Client: My starting design is a nanobody against a DUF503 domain-containing protein from Candidatus Hakubella thermalkaliphila. How does it sit?

Target: MVAVVADVEILLPYSKSLKDKRMIIKSLIDRIGNKGCASISEVDYKDVLQRSRLGIACVSPDSSSANQSIQRIKNKILSKDDVVLLKFEVNFFSL

Starting nanobody: EVQLVESGGGVVQPGGSLRLSCVASRIIVSDSQMAWYRQTPGNQRDWLATILPTGKKFYADSVKGRFTVSRDNAKNTVYLQMNSLRPEDTALYYCRDLINSYWGQGTLVTVSS

Predicted complex (target, then binder):
């Protein structure tokens, strides 16, 4: 059993208010999906209009499955046209 | 194995200009999200500029209007043109491929009179 944690920093170049930011982050979380394998929380820059830091955590049967899951999430972030990925650092934990 | 080699750093006076280069191997820079960062001792690497596969460009507020990211696809190279340099721009500068998460060794820029 492997847990993976991603430290993610993003730019929101078109966000003009905290309301805009909340909507963009909600849309991003929805794009990452509801398959029940990821926990996502904003962990920094909550009061900054065009920046956000997200913590993402998943649990998987093995390291290969953990890596596939986190790379799918990374690719979904990279495909979102109103979000720019600045940081995506992963750590793996064997349990 | 992906390698990123930064060059073009040096010593320059305030108000001066430098162009940094990042030569990539085993990736195609035009197919990746390429970015520039800098680091001062004891601090995290700060994001400066990004160029997307589409050619769209983004900048940190601290460098907007002074720095320009670009690429030459024939040379598989990404550039950072730095104008109107200030002493606070003194740092070790890195390029990065966000898709494959590789870093180079960095190139030192010193802005001092």
């Amino acid at each position: 059993m492997v847990a993976v944690v991603a430290d993610v920093e993003i730019l929101l170049p078109y966000s003009k208010s905290l309301k805009d930011k909340r909507m963009i982050i909600k849309s991003l979380i929805d794009r990452i999906g509801n398959k029940g394998c990821a926990s996502i929380s904003e962990v920094d820059y909550k009061d900054v209009l065009q920046r956000s830091r997200l913590g993402i955590a998943c649990v998987s049967p093995d390291s290969s499955s953990a890596n596939q899951s986190i790379q799918r999430i990374k690719n979904k972030i990279l495909s979102k046209d109103d979000v720019v990925l600045l940081k995506f650092e992963v750590n793996f934990f064997s349990l | 194995e992906v390698q990123l080699v930064e060059s073009g750093g040096g010593v320059v006076q305030p108000g001066g200009s430098l162009r940094l280069s990042c030569v990539a191997s085993r990736i195609i820079v035009s197919d990746s999200q390429m970015a520039w960062y800098r680091q001062t001792p004891g601090n995290q690497r700060d994001w400066l500029a990004t160029i997307l596969p589409t050619g769209k460009k983004f900048y940190a507020d601290s460098v907007k209007g002074r720095f320009t990211v670009s690429r030459d696809n024939a040379k598989n190279t990404v550039y950072l043109q730095m104008n109107s340099l200030r002493p606070e721009d003194t740092a070790l500068y890195y390029c990065r491929d966000l898709i494959n998460s590789y870093w180079g060794q960095g190139t030192l820029v010193t802005v001092s009179s």

Consultant: The structures and binding changes here are all model predictions, not observations. Numbering is sequential along each chain, not by an antibody scheme.

The nanobody lies along a target strand, where its Gln33 (CDR1) and Tyr37 (framework) hydrogen-bond to the backbone of Leu85 and Leu86, and framework Trp47 rests on Leu86. In CDR2, Lys56 bonds to target Tyr14, and Phe58 covers Leu11, Pro13 and Val84. In CDR3, Arg96 forms a salt bridge with target Glu89, while Ser101 and the backbones of Leu98 and Ile99 bond to the target's helical Lys74.

Client: What does p.Ile99Gln do in the nanobody's CDR3?

Consultant: Predicted affinity increases, making this variant the incumbent, the best design so far. Ile99's backbone bond to target Lys74 gives way to Gln99 packing against Leu78. That exchange alone doesn't explain the gain.

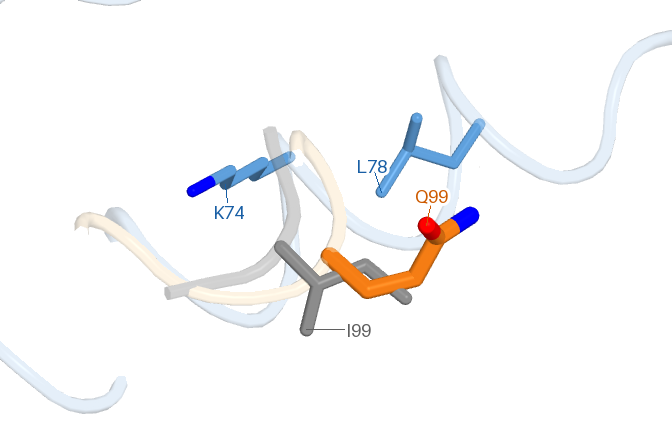
Binder p.Ile99Gln near target Lys74 and Leu78, with the old side chain gray, the new one orange and target residues blue. Each close-up shows one of several predicted models, with close polar atoms joined by dashes; the discussion ignores those that don't recur across predictions.

Client: And p.Gln99Trp?

Consultant: It scores below the incumbent, so Gln99 stays. Both side chains lean on target Leu78, and the larger ring finds no new partner.

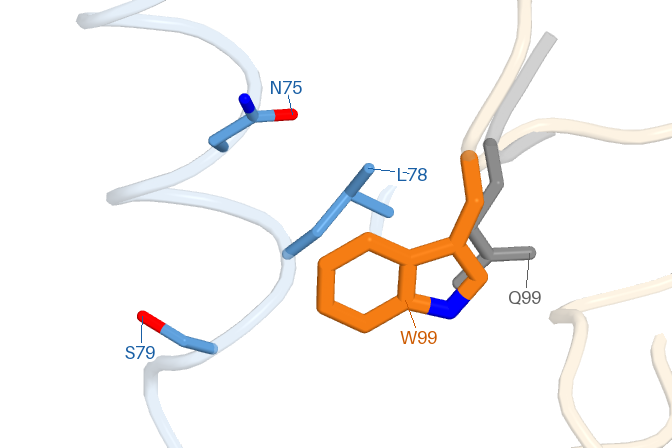
Binder p.Gln99Trp with target Asn75, Leu78 and Ser79.

Client: What about p.Thr50Glu/p.Arg96Lys/p.Ser101Trp?

Consultant: Predicted affinity is far lower, and no reliable pose emerges. The changes disturb the partners of target Glu89 and Lys74, and put a charge where CDR2's Thr50 grazed hydrophobic Val84 and Leu86. Burying that charge could be costly, but it isn't isolated.

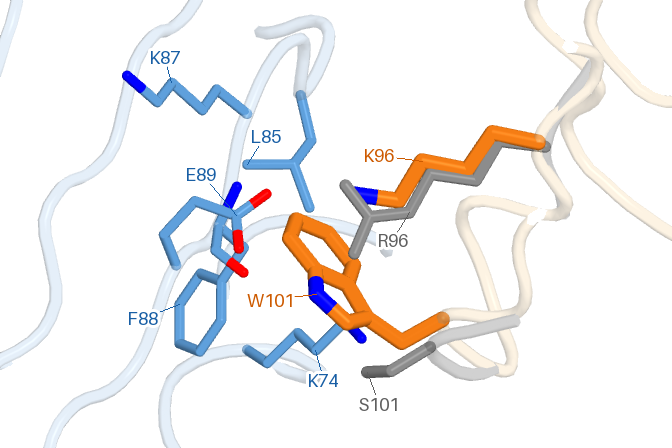
Binder p.Ser101Trp and p.Arg96Lys laid onto the earlier pose, near target Lys74, Phe88 and Glu89.

Client: How does p.Thr50Asn/p.Leu98Val fare?

Consultant: It underperforms heavily in silico, with no dependable placement. Leu98 lay against target Leu85, which the shorter valine might not reach, though Asn50 could equally be responsible.

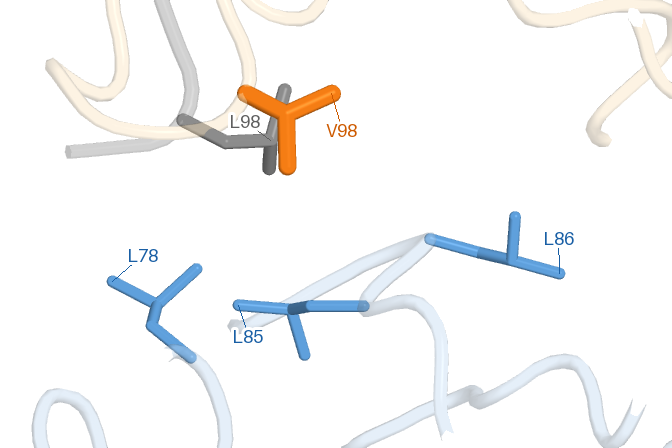
Binder p.Leu98Val beside target Leu78, Leu85 and Leu86.

Client: And p.Thr50Trp/p.Leu98Met?

Consultant: This is expected to be a much weaker binder, again without a trustworthy pose. Methionine resembles leucine in size, so I suspect tryptophan crowds target Val84 and Leu86.

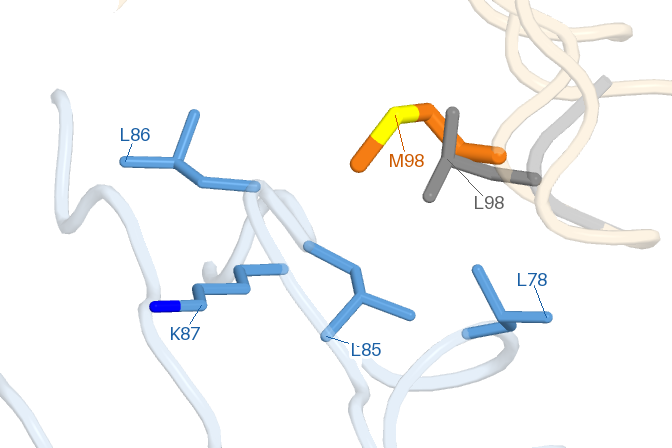
Binder p.Leu98Met among target Leu78, Leu85, Leu86 and Lys87.

Client: What of p.Asn100Trp, in CDR3?

Consultant: Predicted affinity is essentially unchanged, and Asn100 is kept. Either residue only brushes target Lys74. Neighboring Gln99 gains a hydrogen bond to target Asn75, without evident benefit.

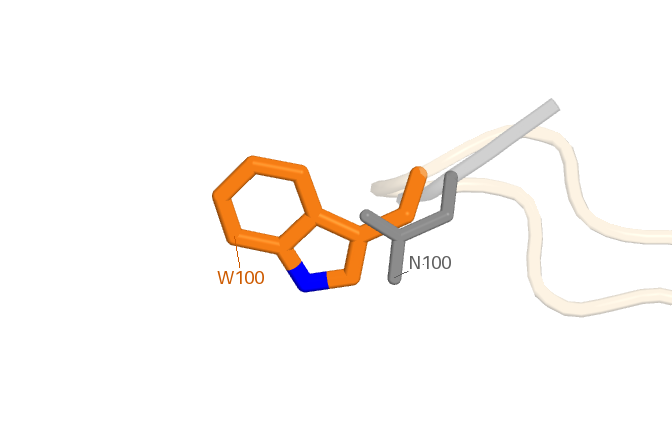
Binder p.Asn100Trp, with no target residue close enough to draw.

Client: What happens with p.Gln33Leu/p.Phe58Asn?

Consultant: It scores far below the incumbent, and its position is uncertain. Leucine cannot make Gln33's side-chain bond to the target's Leu85 backbone, and small, polar asparagine is a poor cover for Leu11, Pro13 and Val84. Either might matter.

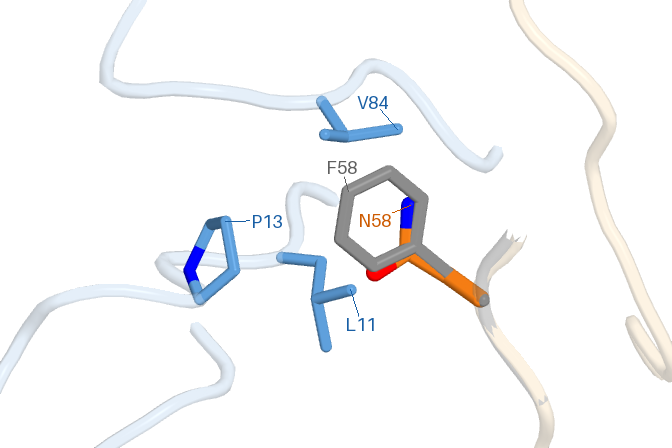
Binder p.Phe58Asn laid onto the earlier pose, by target Leu11, Pro13 and Val84.

Client: And p.Thr50Gln/p.Leu52Phe, both in CDR2?

Consultant: Predicted affinity decreases sharply, with no convincing pose. Both original residues only skimmed target Val84, and their larger replacements may not fit together.

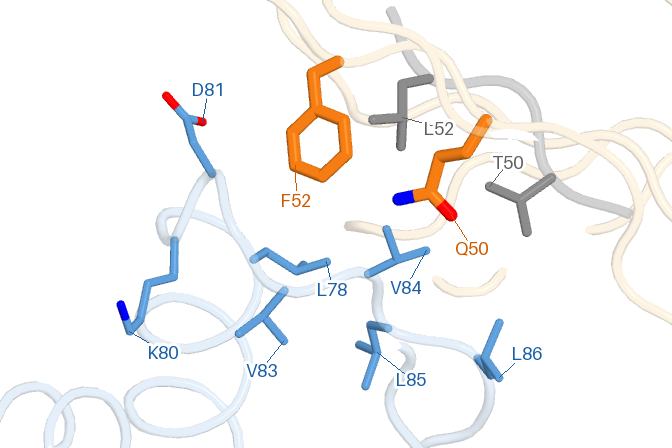
Binder p.Leu52Phe and p.Thr50Gln around target Val83, Val84 and Leu86.

Client: How about p.Gln33Leu/p.Leu52Tyr?

Consultant: This scores well below the incumbent and cannot be placed reliably. It again removes Gln33's bonding amide and brings a ring toward target Val84, so those two suspects remain entangled.

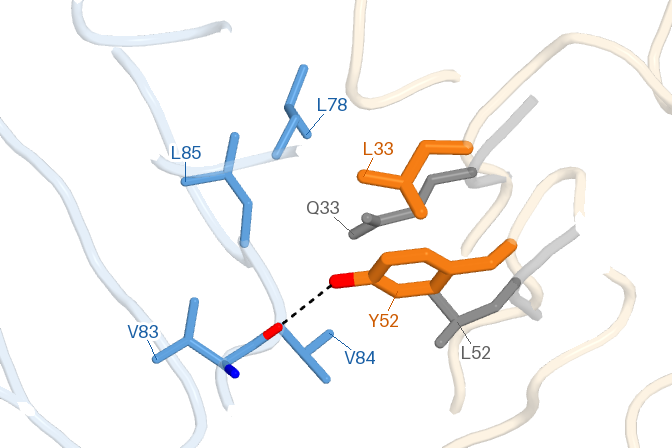
Binder p.Leu52Tyr and p.Gln33Leu near target Leu78, Val84 and Leu85.

Client: What comes of p.Leu52Val/p.Phe58Trp/p.Leu98Asp?

Consultant: A much weaker binder is expected, and the pose is unresolved. Aspartate brings charge to where Leu98 met target Leu85, plausibly a mismatch, but the shortened residue 52 and enlarged ring at 58 may contribute.

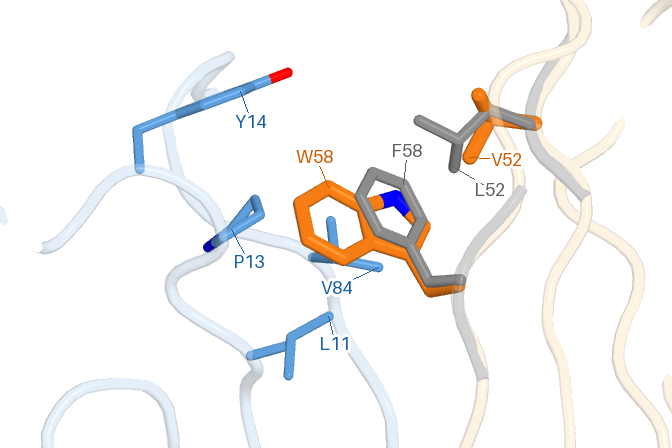
Binder p.Phe58Trp and p.Leu52Val laid onto the earlier pose, with target Leu11, Pro13, Tyr14 and Val84.

Client: And p.Phe58Leu/p.Leu98Phe?

Consultant: It underperforms badly in silico, with no firm pose to inspect. Both positions stay hydrophobic, so shape may matter, either over target Pro13 and Val84 or beside Leu85. The incumbent still carries only p.Ile99Gln.

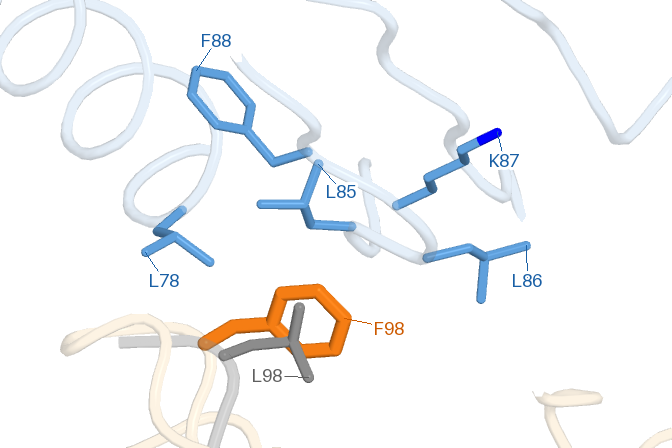
Binder p.Leu98Phe facing target Leu78 and Leu85 through Phe88.

Client: What does p.Leu52Lys/p.Lys56Leu give?

Consultant: It outperforms the incumbent in silico and replaces it. Where Leu52 hardly met target Val84, Lys52 packs against it and hydrogen-bonds to the backbone of Lys80 and Val83. Its long chain and terminal amine suit a greasy surface beside a loop's carbonyls.

Leu56 gives up the bond to target Tyr14, so Lys52 is the likelier contributor, though not separately tested. Binder Gln33, Thr50 and Gln99 also gain contacts with Leu78, Val84 and Asn75, respectively.

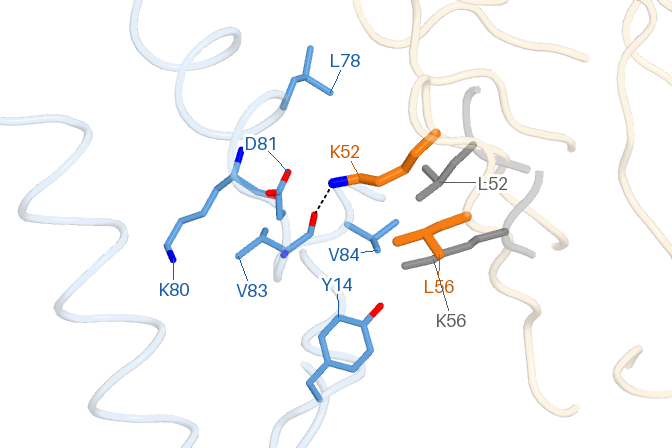
Binder p.Leu52Lys and p.Lys56Leu with target Tyr14, Lys80, Val83 and Val84.

Client: Then p.Leu56Lys/p.Leu98Trp?

Consultant: Predicted affinity is higher, and both changes are kept. The restored Lys56 forms a salt bridge with target Asp81, which binder Lys52 and Thr54 now also contact. Trp98 retains the backbone bond to Lys74, and its broad ring extends the packing from Leu85 to Leu78, Leu86, Lys87 and Phe88. Either change could outweigh Gln99's lost bond to Asn75.

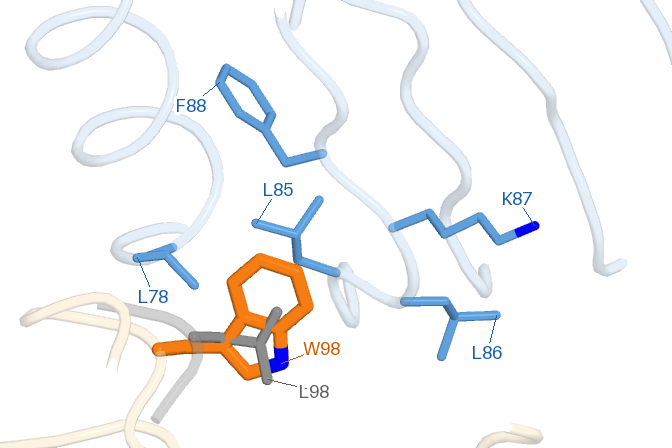
Binder p.Leu98Trp against target Leu78 and Leu85 through Phe88.

Client: What about p.Lys56Arg/p.Trp98Tyr/p.Ser101Gly?

Consultant: Predicted affinity decreases steeply, so none is adopted. Arg56 keeps the bridge to target Asp81 and adds Tyr14. Tyr98 bonds to the Leu86 backbone but loses Lys87 and Phe88, while Gly101 forfeits serine's bond to Lys74. The thinner CDR3 contact may be the cause.

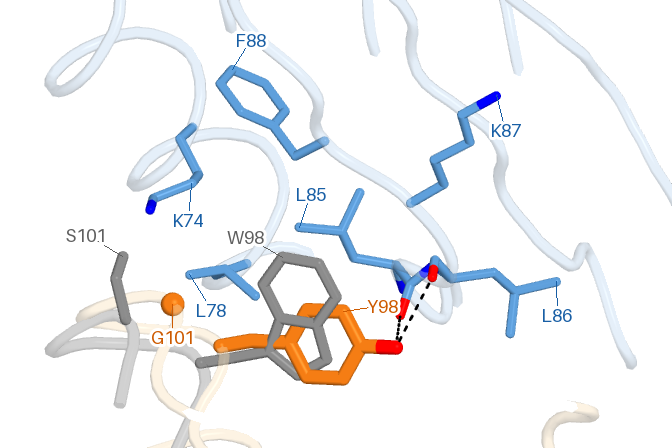
Binder p.Trp98Tyr and p.Ser101Gly near target Lys74, Leu86, Lys87 and Phe88.

Client: And p.Ile28Thr/p.Thr50Ala/p.Ser101Trp?

Consultant: It scores above the incumbent and takes over. Ser101 only bonded to target Lys74, whereas Trp101 lies against Gln71, Lys74 and Phe88 and hydrogen-bonds to Gln71. Gln99 trades Leu78 packing for bonds to Lys74 and Asn75.

Ala50 eases away from target Val84, and CDR1's residue 28 has no stable contact either way. Trp101 looks the likeliest contributor, which suggests its earlier companions, Glu50 or Lys96, were the trouble then.

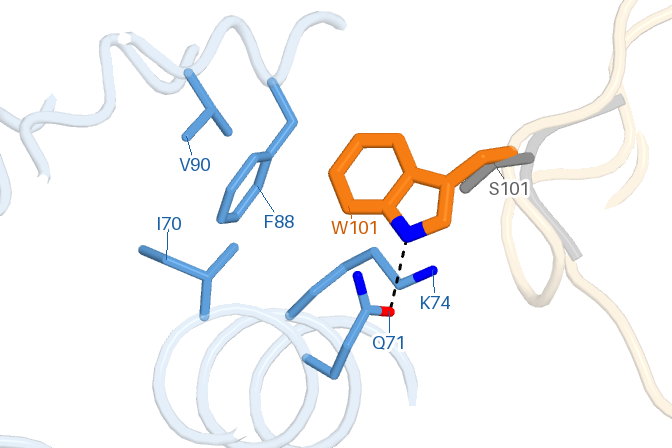
Binder p.Ser101Trp beside target Gln71, Lys74 and Phe88.

Client: How does p.Lys56Arg/p.Trp101Phe compare?

Consultant: Predicted affinity is lower, and the incumbent stands. Arg56 matches lysine's contacts with target Asp81. Phe101 preserves the packing but lacks the ring NH to bond with Gln71, and Gln99 loses Asn75. Those missing bonds may account for it.

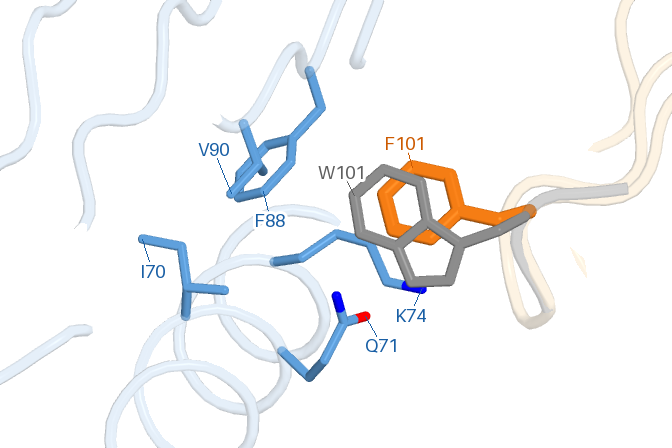
Binder p.Trp101Phe with target Gln71, Lys74 and Phe88.

Client: And p.Thr54Ser/p.Phe58Leu?

Consultant: It is expected to be a far weaker binder and is set aside. Ser54 still bonds to target Asp81 but no longer packs there, and Leu58 loses Pro13. The Asp81 salt bridge and the bonds to Asn75 and Gln71 also go, so smaller CDR2 side chains may unsettle the wider interface.

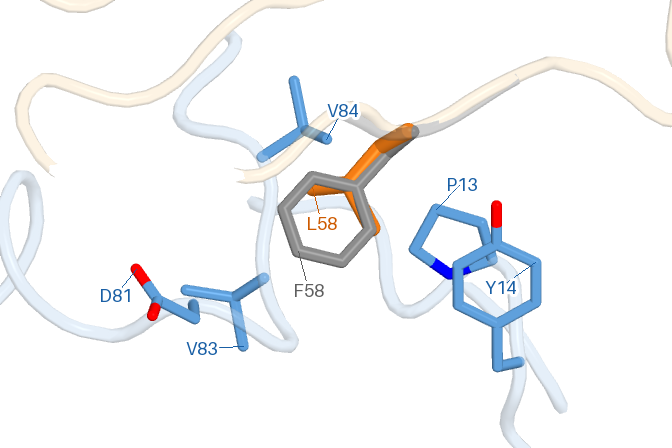
Binder p.Phe58Leu, with the old binder laid onto the new pose, near target Pro13, Tyr14 and Val84.

Client: What about p.Ala50Tyr/p.Trp98Phe?

Consultant: It scores far below the incumbent. Tyr50 presses on target Val84 and Leu86, while Phe98 keeps only Leu85 of tryptophan's many partners. Binder Tyr37 and Trp47 lose Leu86, and Lys52 loses Lys80, as though the tyrosine wedges the surfaces apart, although the smaller ring at 98 could share the blame.

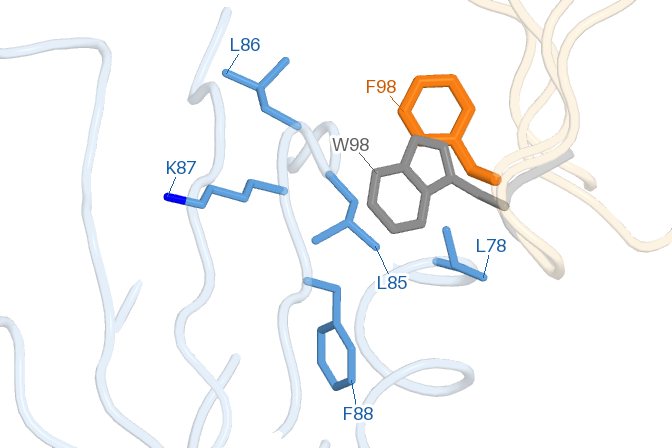
Binder p.Trp98Phe by target Leu78 and Leu85 through Phe88.

Client: Which design comes out best overall?

Consultant: The one carrying p.Ile28Thr/p.Thr50Ala/p.Leu52Lys/p.Leu98Trp/p.Ile99Gln/p.Ser101Trp. Its predicted affinity is far higher than the starting design's, and its modelled interface is confident.

Final nanobody: EVQLVESGGGVVQPGGSLRLSCVASRITVSDSQMAWYRQTPGNQRDWLAAIKPTGKKFYADSVKGRFTVSRDNAKNTVYLQMNSLRPEDTALYYCRDWQNWYWGQGTLVTVSS

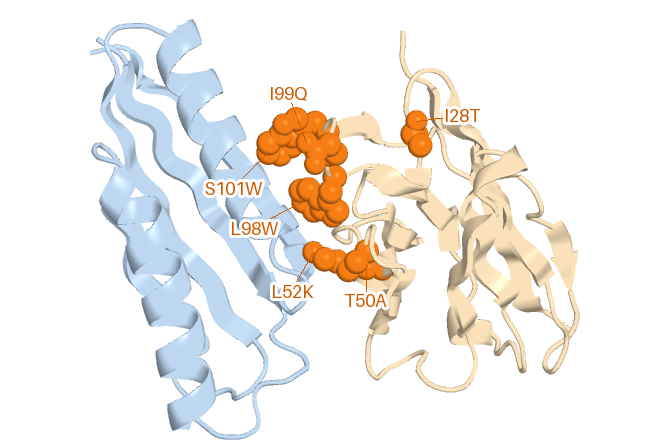
The final complex, with the target pale blue, the binder pale orange and side chains differing from the start as orange spheres.

Client: So what does this target want from a binder?

Consultant: The predictions favor broad rings against its helix and strand: binder Trp98 across Leu78 and Leu85 through Phe88, and Trp101 against Gln71, Lys74 and Phe88, with Gln99 bonding to Lys74 and Asn75. The target's Asp81 loop suits long, positive side chains and hydrogen-bond donors, supplied by Lys52, Lys56 and Thr54.

They also favor keeping binder Gln33 and Tyr37 on the strand backbone, Trp47 on Leu11 and Leu86, and Phe58 over Pro13, Tyr14 and Val84. They argue against anything larger than threonine at 50, smaller rings at 98 or 101, tryptophan at 99, and replacing Gln33 or Phe58. Most of these preferences come from combined changes, so single-residue lessons remain inferences.